The starting design is a 64-residue minibinder that sits against a GNAT family acetyltransferase, using its first and third helices, a loop and its tail.

Target sequence: MTVRPASGTDIDAVAELWVQLAAEQRAHGSHLLAAENHAQARDLIGQYVHADGVAVTTQAGRTVGFVMFHTETGFYETDRTRGVIDNLYVAPGFRGDGRGSALLTHAERELRSRGADALAIEALADNAAARRLYERRGYAPHRVTFEQSVENDTHSKDDP

Starting binder sequence: MMTLREIFNEYFLHLGVTWEEFQRSVKKFDPSIDTSEDTELTDEKIKQFLKFWISENSHRYKNI

Every structure and outcome described here is a computed prediction, untested by experiment.

The binder's first helix and the following loop lie along a target helix, from Ala39 to His50. Its third helix meets the same helix around target Gln47 and reaches across to the strand bearing target His70. At the tail, binder Ile64 rests among target Trp18, Leu21 and Leu32. This design is the first baseline, and each new design is made from, and compared with, the baseline of the moment.

The first design has histidine in place of Leu50, a residue of the binder's third helix that lies against target Gln47 and His50. It comes out far behind in the prediction. The histidine keeps both neighbours and adds target Ala51, but binder Tyr11 and Ile46 lose packing against target Gln47 and His50, respectively. A polar ring probably fits this closely packed spot less well than leucine.

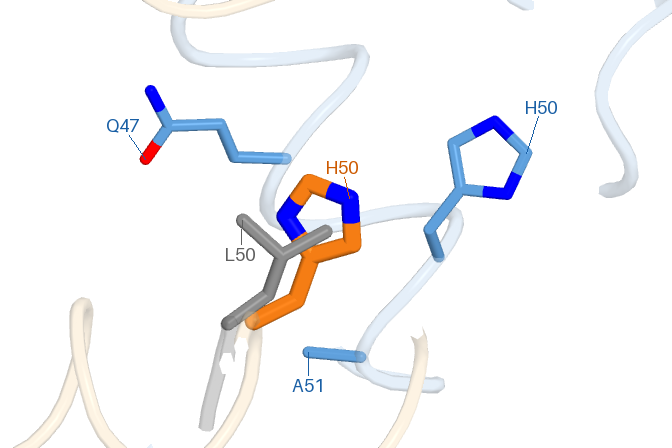
Histidine (orange) in place of binder Leu50 (gray), with target Gln47, His50 and Ala51 (blue). In every panel, a dashed line is a polar contact in that particular model; the text counts only contacts that most of the models share.

Farther along that helix, binder Ser55 hydrogen-bonds to the backbone of target Thr71 and touches Thr73. Aspartate in place of Ser55 is predicted to be damaging. It still bonds to Thr71 and touches Thr73, while elsewhere binder Leu15 leaves target Leu44. A carboxylate cannot donate a hydrogen bond as a hydroxyl can, and its charge may be awkward beside the strand.

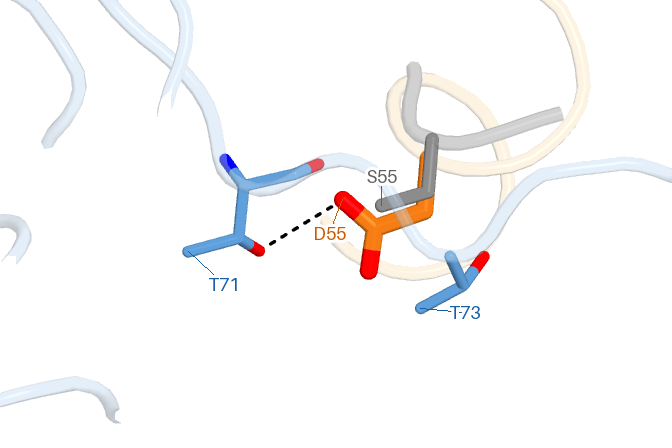
Aspartate in place of binder Ser55, with target Thr71 and Thr73.

Threonine in place of Ser55 keeps the hydroxyl that the binder offers to target Thr71 and adds a methyl group. This design comes out behind in the prediction. Both the bond to the Thr71 backbone and the contact with target Thr73 survive, so the contacts do not explain the loss.

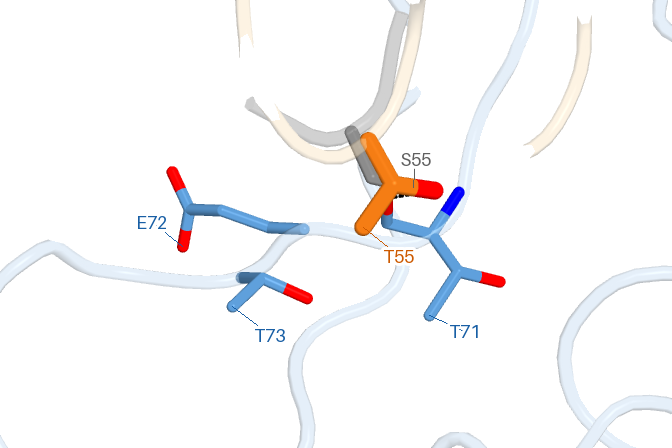
Threonine in place of binder Ser55, beside target Thr71, Glu72 and Thr73.

Valine in place of Leu50 shortens the binder side chain that spans target Gln47 and His50. The change is predicted to be very damaging. Valine touches Gln47 but no longer reaches His50, which suggests that this position needs length as well as hydrophobic character.

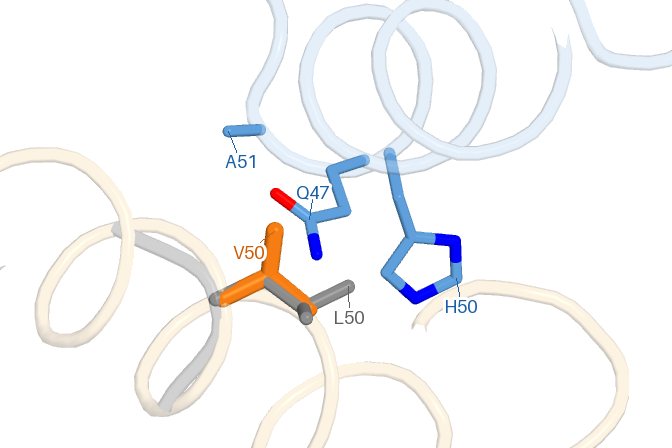
Valine in place of binder Leu50, with target Gln47, His50 and Ala51.

Ile54, in the binder's third helix, nestles against target Gln47, Tyr48 and His70, bridging helix and strand. With asparagine in place of Ile54, the design falls far behind in the prediction. The binder can no longer be placed reliably, so there are no new contacts to read. An amide is probably a poor substitute for hydrocarbon against these aromatic rings.

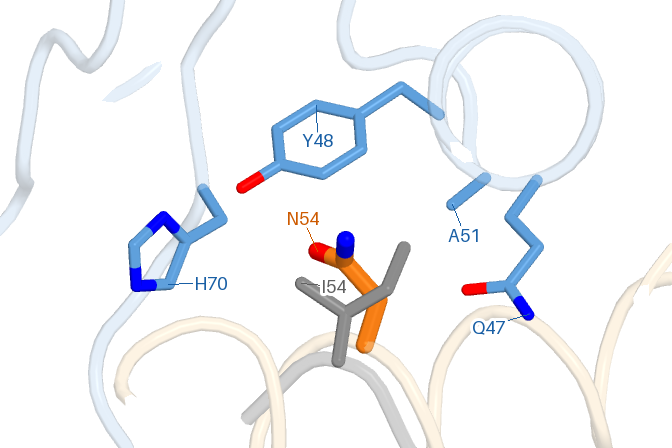
Asparagine in place of binder Ile54, with target Gln47, Tyr48, Ala51 and His70.

In the binder's loop, His14 touches target Ala39, Gln40 and Asp43, bonding to Asp43 through both backbone and side chain. Asparagine in place of His14 is predicted to be tolerated, with no clear gain, and the baseline keeps histidine. Asparagine reproduces all these interactions, so hydrogen bonding seems to matter more here than the ring.

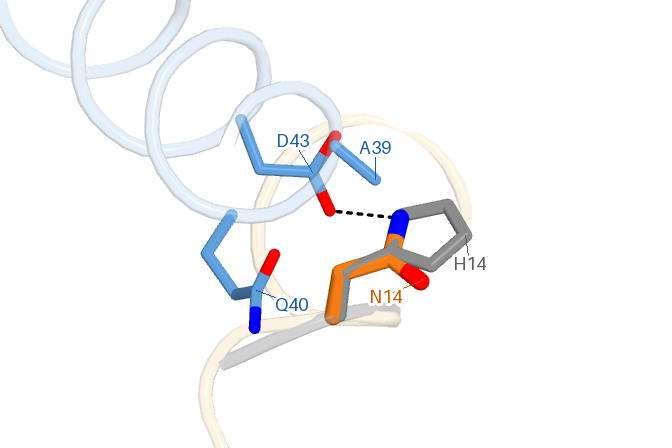
Asparagine in place of binder His14, near target Ala39, Gln40 and Asp43.

The next change is serine in place of Glu10, a residue of the binder's first helix that only grazes target Asp43. The design comes out ahead in the prediction and becomes the baseline. Serine makes equally little contact, so new packing at this position is not the explanation. Removing a negative charge near Asp43 may relieve some repulsion.

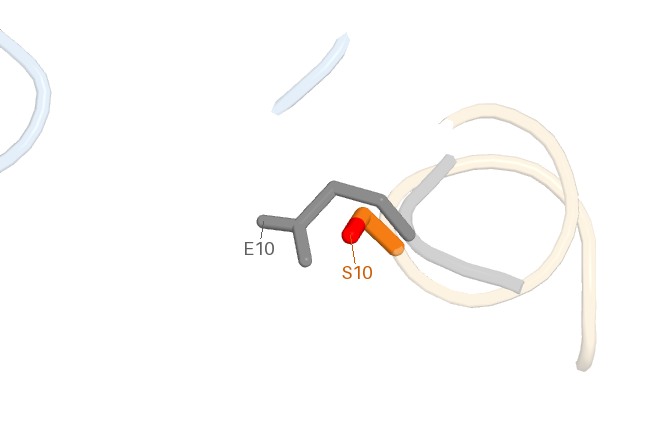
Serine in place of binder Glu10, with no target residue near enough to be drawn.

Nearby in the first helix, binder Phe12 leans on target Gln47. Methionine in place of Phe12 is predicted to be damaging. The contact with Gln47 remains, but a backbone hydrogen bond that the baseline makes between binder Ser55 and target Thr73 disappears. The flexible side chain may seat the binder less steadily, though the link to that bond is indirect.

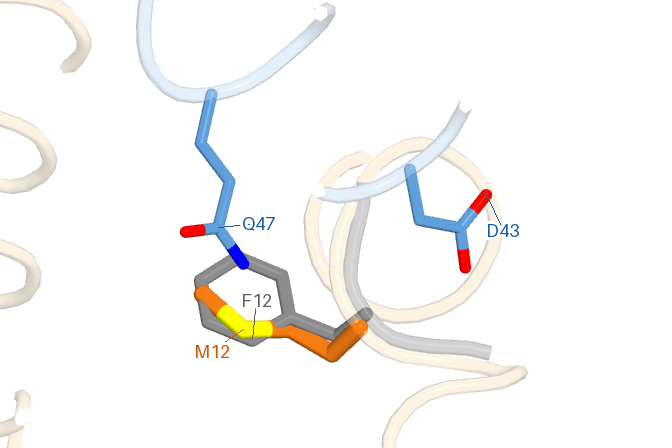
Methionine in place of binder Phe12, with target Asp43 and Gln47.

Lysine in place of Leu15 alters a binder loop residue that covers target Gln40, Asp43 and Leu44. In the prediction, this design comes out far behind. Lysine retains only the Asp43 contact, without forming a salt bridge, and binder Ser55 loses its hydrogen bonds to target Thr71 and Thr73. Leucine's nonpolar contact with Leu44 probably helps hold the wider interface in register.

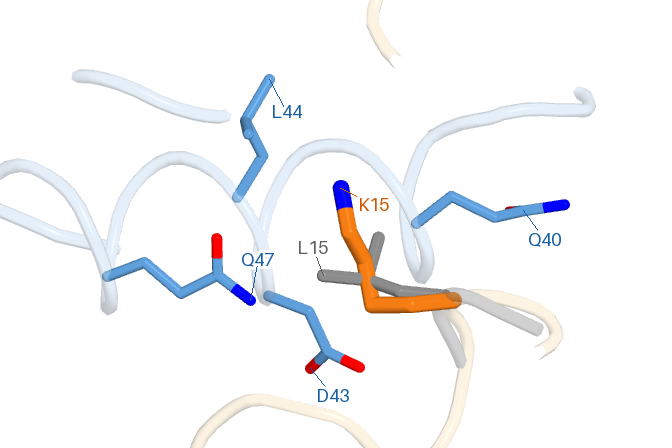
Lysine in place of binder Leu15, among target Gln40, Asp43, Leu44 and Gln47.

Serine in place of Ile54 puts a small polar side chain where the binder meets target Gln47, Tyr48 and His70. The predicted effect is severely damaging. No dependable arrangement of the complex emerges, plausibly because serine supplies neither the bulk nor the nonpolar surface of isoleucine.

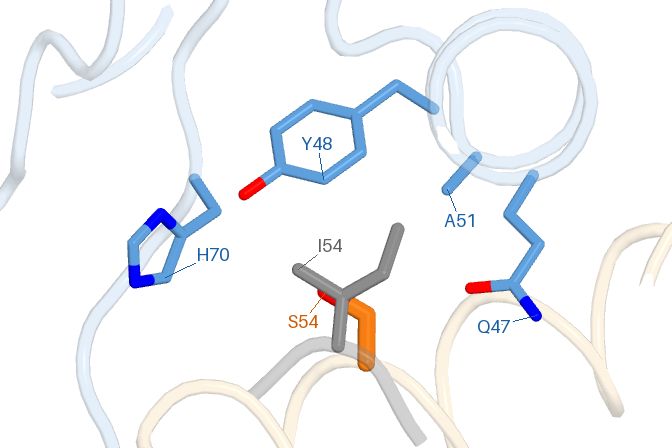
Serine in place of binder Ile54, with target Gln47, Tyr48, Ala51 and His70.

Another design combines arginine in place of Ser10, histidine in place of Phe12, arginine in place of Tyr61 and histidine in place of Asn63. In the baseline, binder Phe12 and Tyr61 rest on target Gln47 and Leu44, respectively, while Ser10 brushes target Asp43 and Asn63 brushes target Ser30 and Leu32. The combination comes out far behind in the prediction.

Binder Arg61, in the third helix, gains a hydrogen bond to target Tyr48 and a salt bridge with Asp86, and binder His63 settles on target Leu32. However, Arg10 has no lasting contact, His12 shifts to target Asp43, Tyr11 loses packing, and the Leu13 backbone loses its bond to Asp43. Disruption around the binder's first helix may outweigh the new polar contacts, but no single change can be blamed.

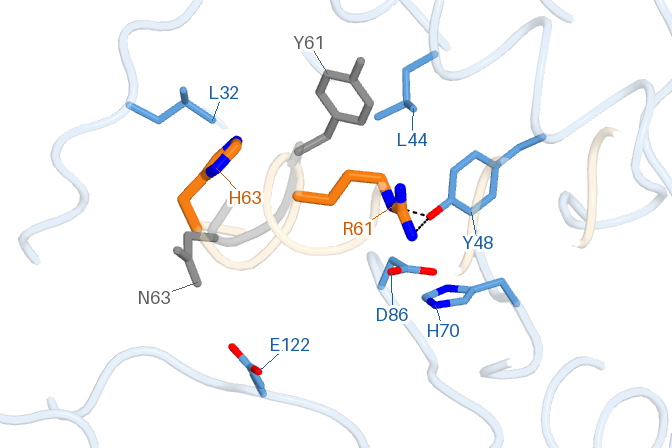
Arginine in place of binder Tyr61 and histidine in place of Asn63, with target Leu32, Leu44, Tyr48 and Asp86 among the residues drawn.

A different set brings asparagine in place of Phe12, arginine in place of Lys47, methionine in place of Ile54 and isoleucine in place of Ser58. Binder Phe12 and Ile54 share target Gln47, Ile54 also touches target Tyr48 and His70, Lys47 forms a salt bridge with target Asp52, and Ser58 hydrogen-bonds to target His70. Together the changes are predicted to be highly damaging, and the binder's position becomes uncertain. The earlier designs make the loss of Ile54 a likely contributor, although this one does not isolate it.

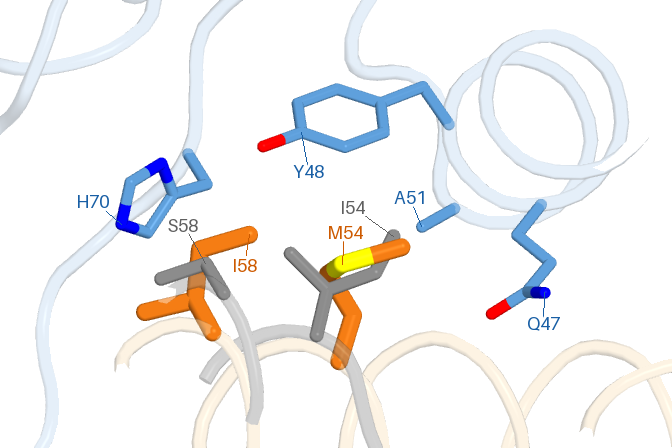
Methionine in place of binder Ile54 and isoleucine in place of Ser58, with target Gln47, Tyr48, Ala51 and His70.

The next design carries valine in place of Phe12, phenylalanine in place of Leu50, tyrosine in place of Ser55 and arginine in place of Lys62. Beforehand, binder Phe12 touches target Gln47, Leu50 spans target Gln47 and His50, Ser55 bonds to target Thr71 and Thr73, and Lys62, in the tail, skims target Glu122. The design comes out about level in the prediction and is not carried forward.

Binder Phe50 keeps both of leucine's partners, Val12 bonds through its backbone to target Asp43, and Tyr55 spreads over target Glu72, Thr73 and Gly74. Binder Arg62 finds no steady partner, and Tyr11, Lys47 and Ser58 lose some packing. Gains and losses may cancel, so none of these changes is shown to be harmless alone.

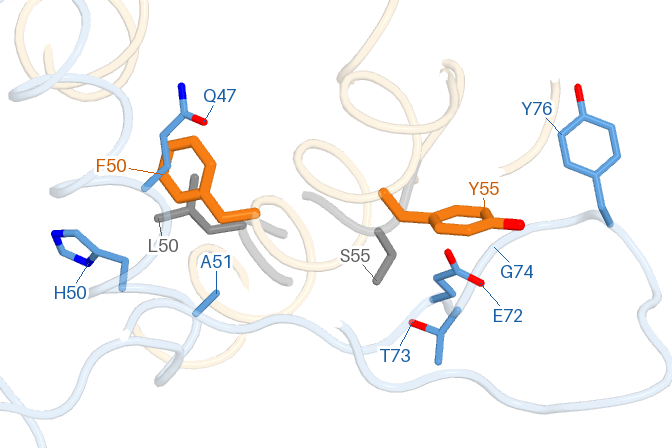
Tyrosine in place of binder Ser55 and phenylalanine in place of Leu50, with target residues including Gln47, His50, Glu72, Thr73 and Gly74.

Alanine in place of Ser58 removes the hydroxyl through which the binder's third helix bonds to target His70. The change is predicted to be advantageous, and it joins Ser10 in the baseline. Alanine still lies against His70, although that hydrogen bond is gone, as is the one from binder Ser55 to target Thr71. A small nonpolar group may suit the ring better than a hydroxyl, which must shed water to bond there.

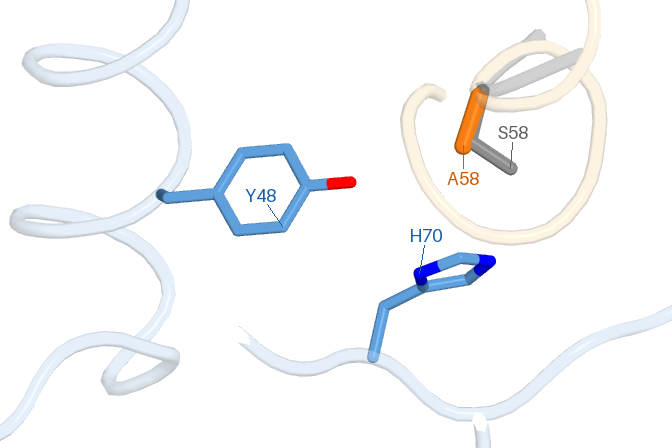
Alanine in place of binder Ser58, beside target Tyr48 and His70.

Early in the third helix, binder Ile46 touches target His50. Tyrosine in place of Ile46 comes out behind in the prediction. It touches the same histidine, and the contacts offer no clear reason for the setback.

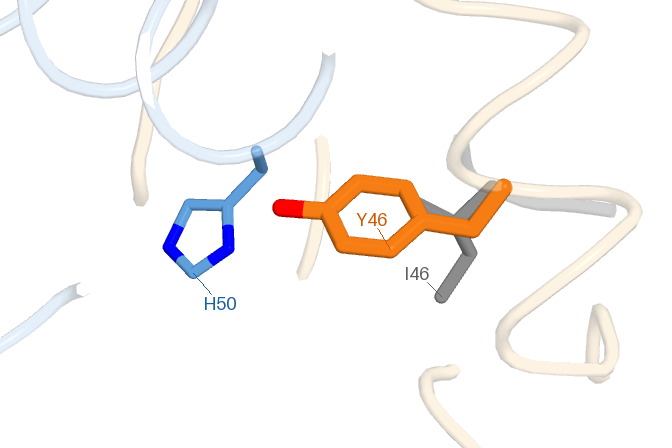
Tyrosine in place of binder Ile46, next to target His50.

Tryptophan in place of Tyr11 comes together with serine in place of Thr18, alanine in place of Ser25 and glycine in place of Asn63. Binder Tyr11 lies over target Gly46 and Gln47, with a backbone bond to the latter, and Asn63 now hydrogen-bonds to target Asn87. The binder's Thr18, in a loop, and Ser25, in the second helix, have no persistent target contact. This design comes out ahead in the prediction, and all four changes enter the baseline.

Binder Trp11 preserves tyrosine's contacts and also reaches target His50. Gly63 gives up the Asn87 bond and only skirts target Ser30 and Leu32, while binder Ile64 regains contact with target Trp18. The broader ring and a more flexible tail could both help, but their contributions cannot be separated.

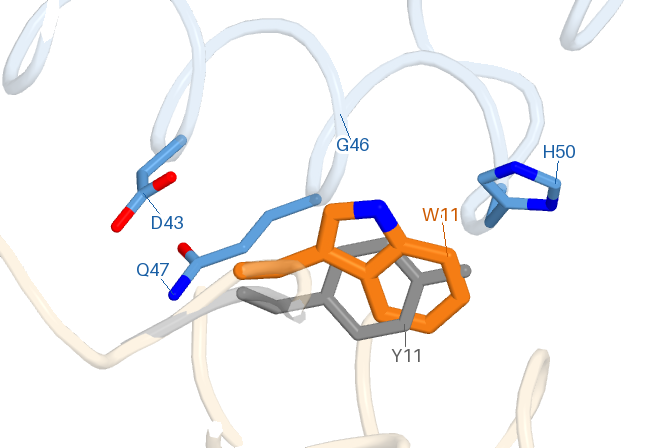
Tryptophan in place of binder Tyr11, with target Asp43, Gly46, Gln47 and His50.

Lysine in place of Ile54 brings a long, charged side chain to the binder's contact with target Gln47, Tyr48 and His70. The prediction puts this design far behind and yields no trustworthy placement. The likely cost is confining a charge where a branched hydrocarbon fits.

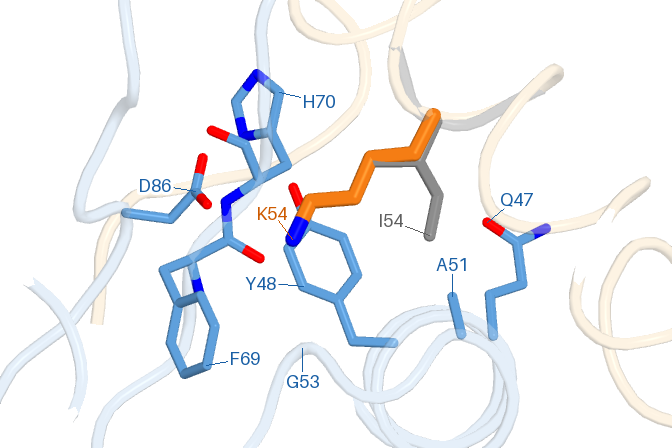
Lysine in place of binder Ile54, laid onto the earlier design's pose, with target residues including Gln47, Tyr48 and His70.

At the binder's tip, Ile64 now touches target Trp18, Leu21, Ala22, Gln25 and Leu32. Asparagine in place of Ile64 is predicted to be tolerated but brings no clear gain, so isoleucine stays. Asparagine trades that packing for a backbone hydrogen bond to target Ser30, and binder Lys62 loses its packing against target Glu122. The tail apparently has more than one acceptable resting place.

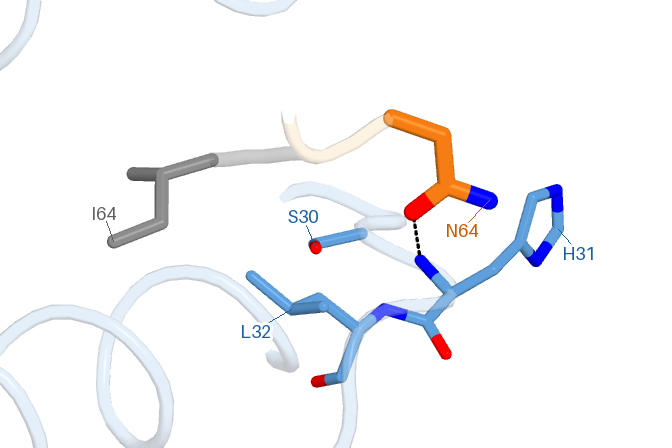
Asparagine in place of binder Ile64, with the old binder laid onto the new pose beside target Ser30, His31 and Leu32.

The best design overall carries Ser10, Trp11, Ser18, Ala25, Ala58 and Gly63. It comes out far ahead of the starting design in the prediction, and its interface is modelled with confidence.

Final binder sequence: MMTLREIFNSWFLHLGVSWEEFQRAVKKFDPSIDTSEDTELTDEKIKQFLKFWISENAHRYKGI

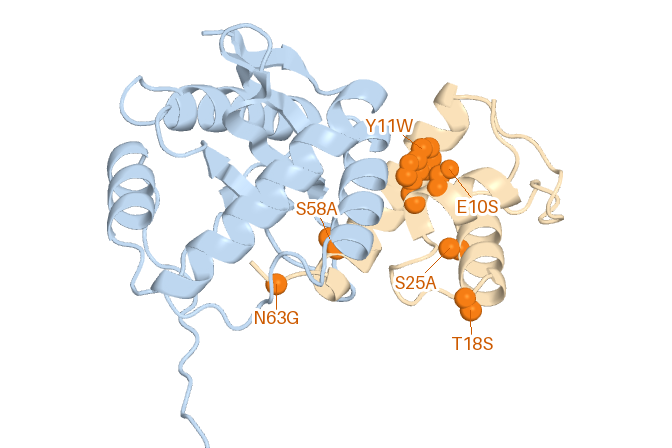
The final complex, with the target in pale blue, the binder in pale orange and the side chains that differ from the start as orange spheres.

Against this target, the predictions favor nonpolar packing along the helix bearing Leu44, Gln47, Tyr48 and His50, extended to His70 on the strand. Binder positions 15, 50 and 54 appear to carry the interface. Leucine suits 15, isoleucine suits 54, and 50 calls for a hydrophobic side chain long enough to span target Gln47 and His50. Every polar or charged replacement tried at these positions is predicted to be very damaging.

Around that core, the predictions favor alanine at binder position 58, serine over glutamate at 10, and either histidine or asparagine at 14 to bond with target Asp43. Tryptophan at 11 and glycine at 63 are supported only as part of a group, while position 64 can give up its packing at little predicted cost. As single changes, methionine at 12, tyrosine at 46, and aspartate or threonine at 55 are best avoided, as are combinations that add polar contacts while disturbing the packing along the target helix.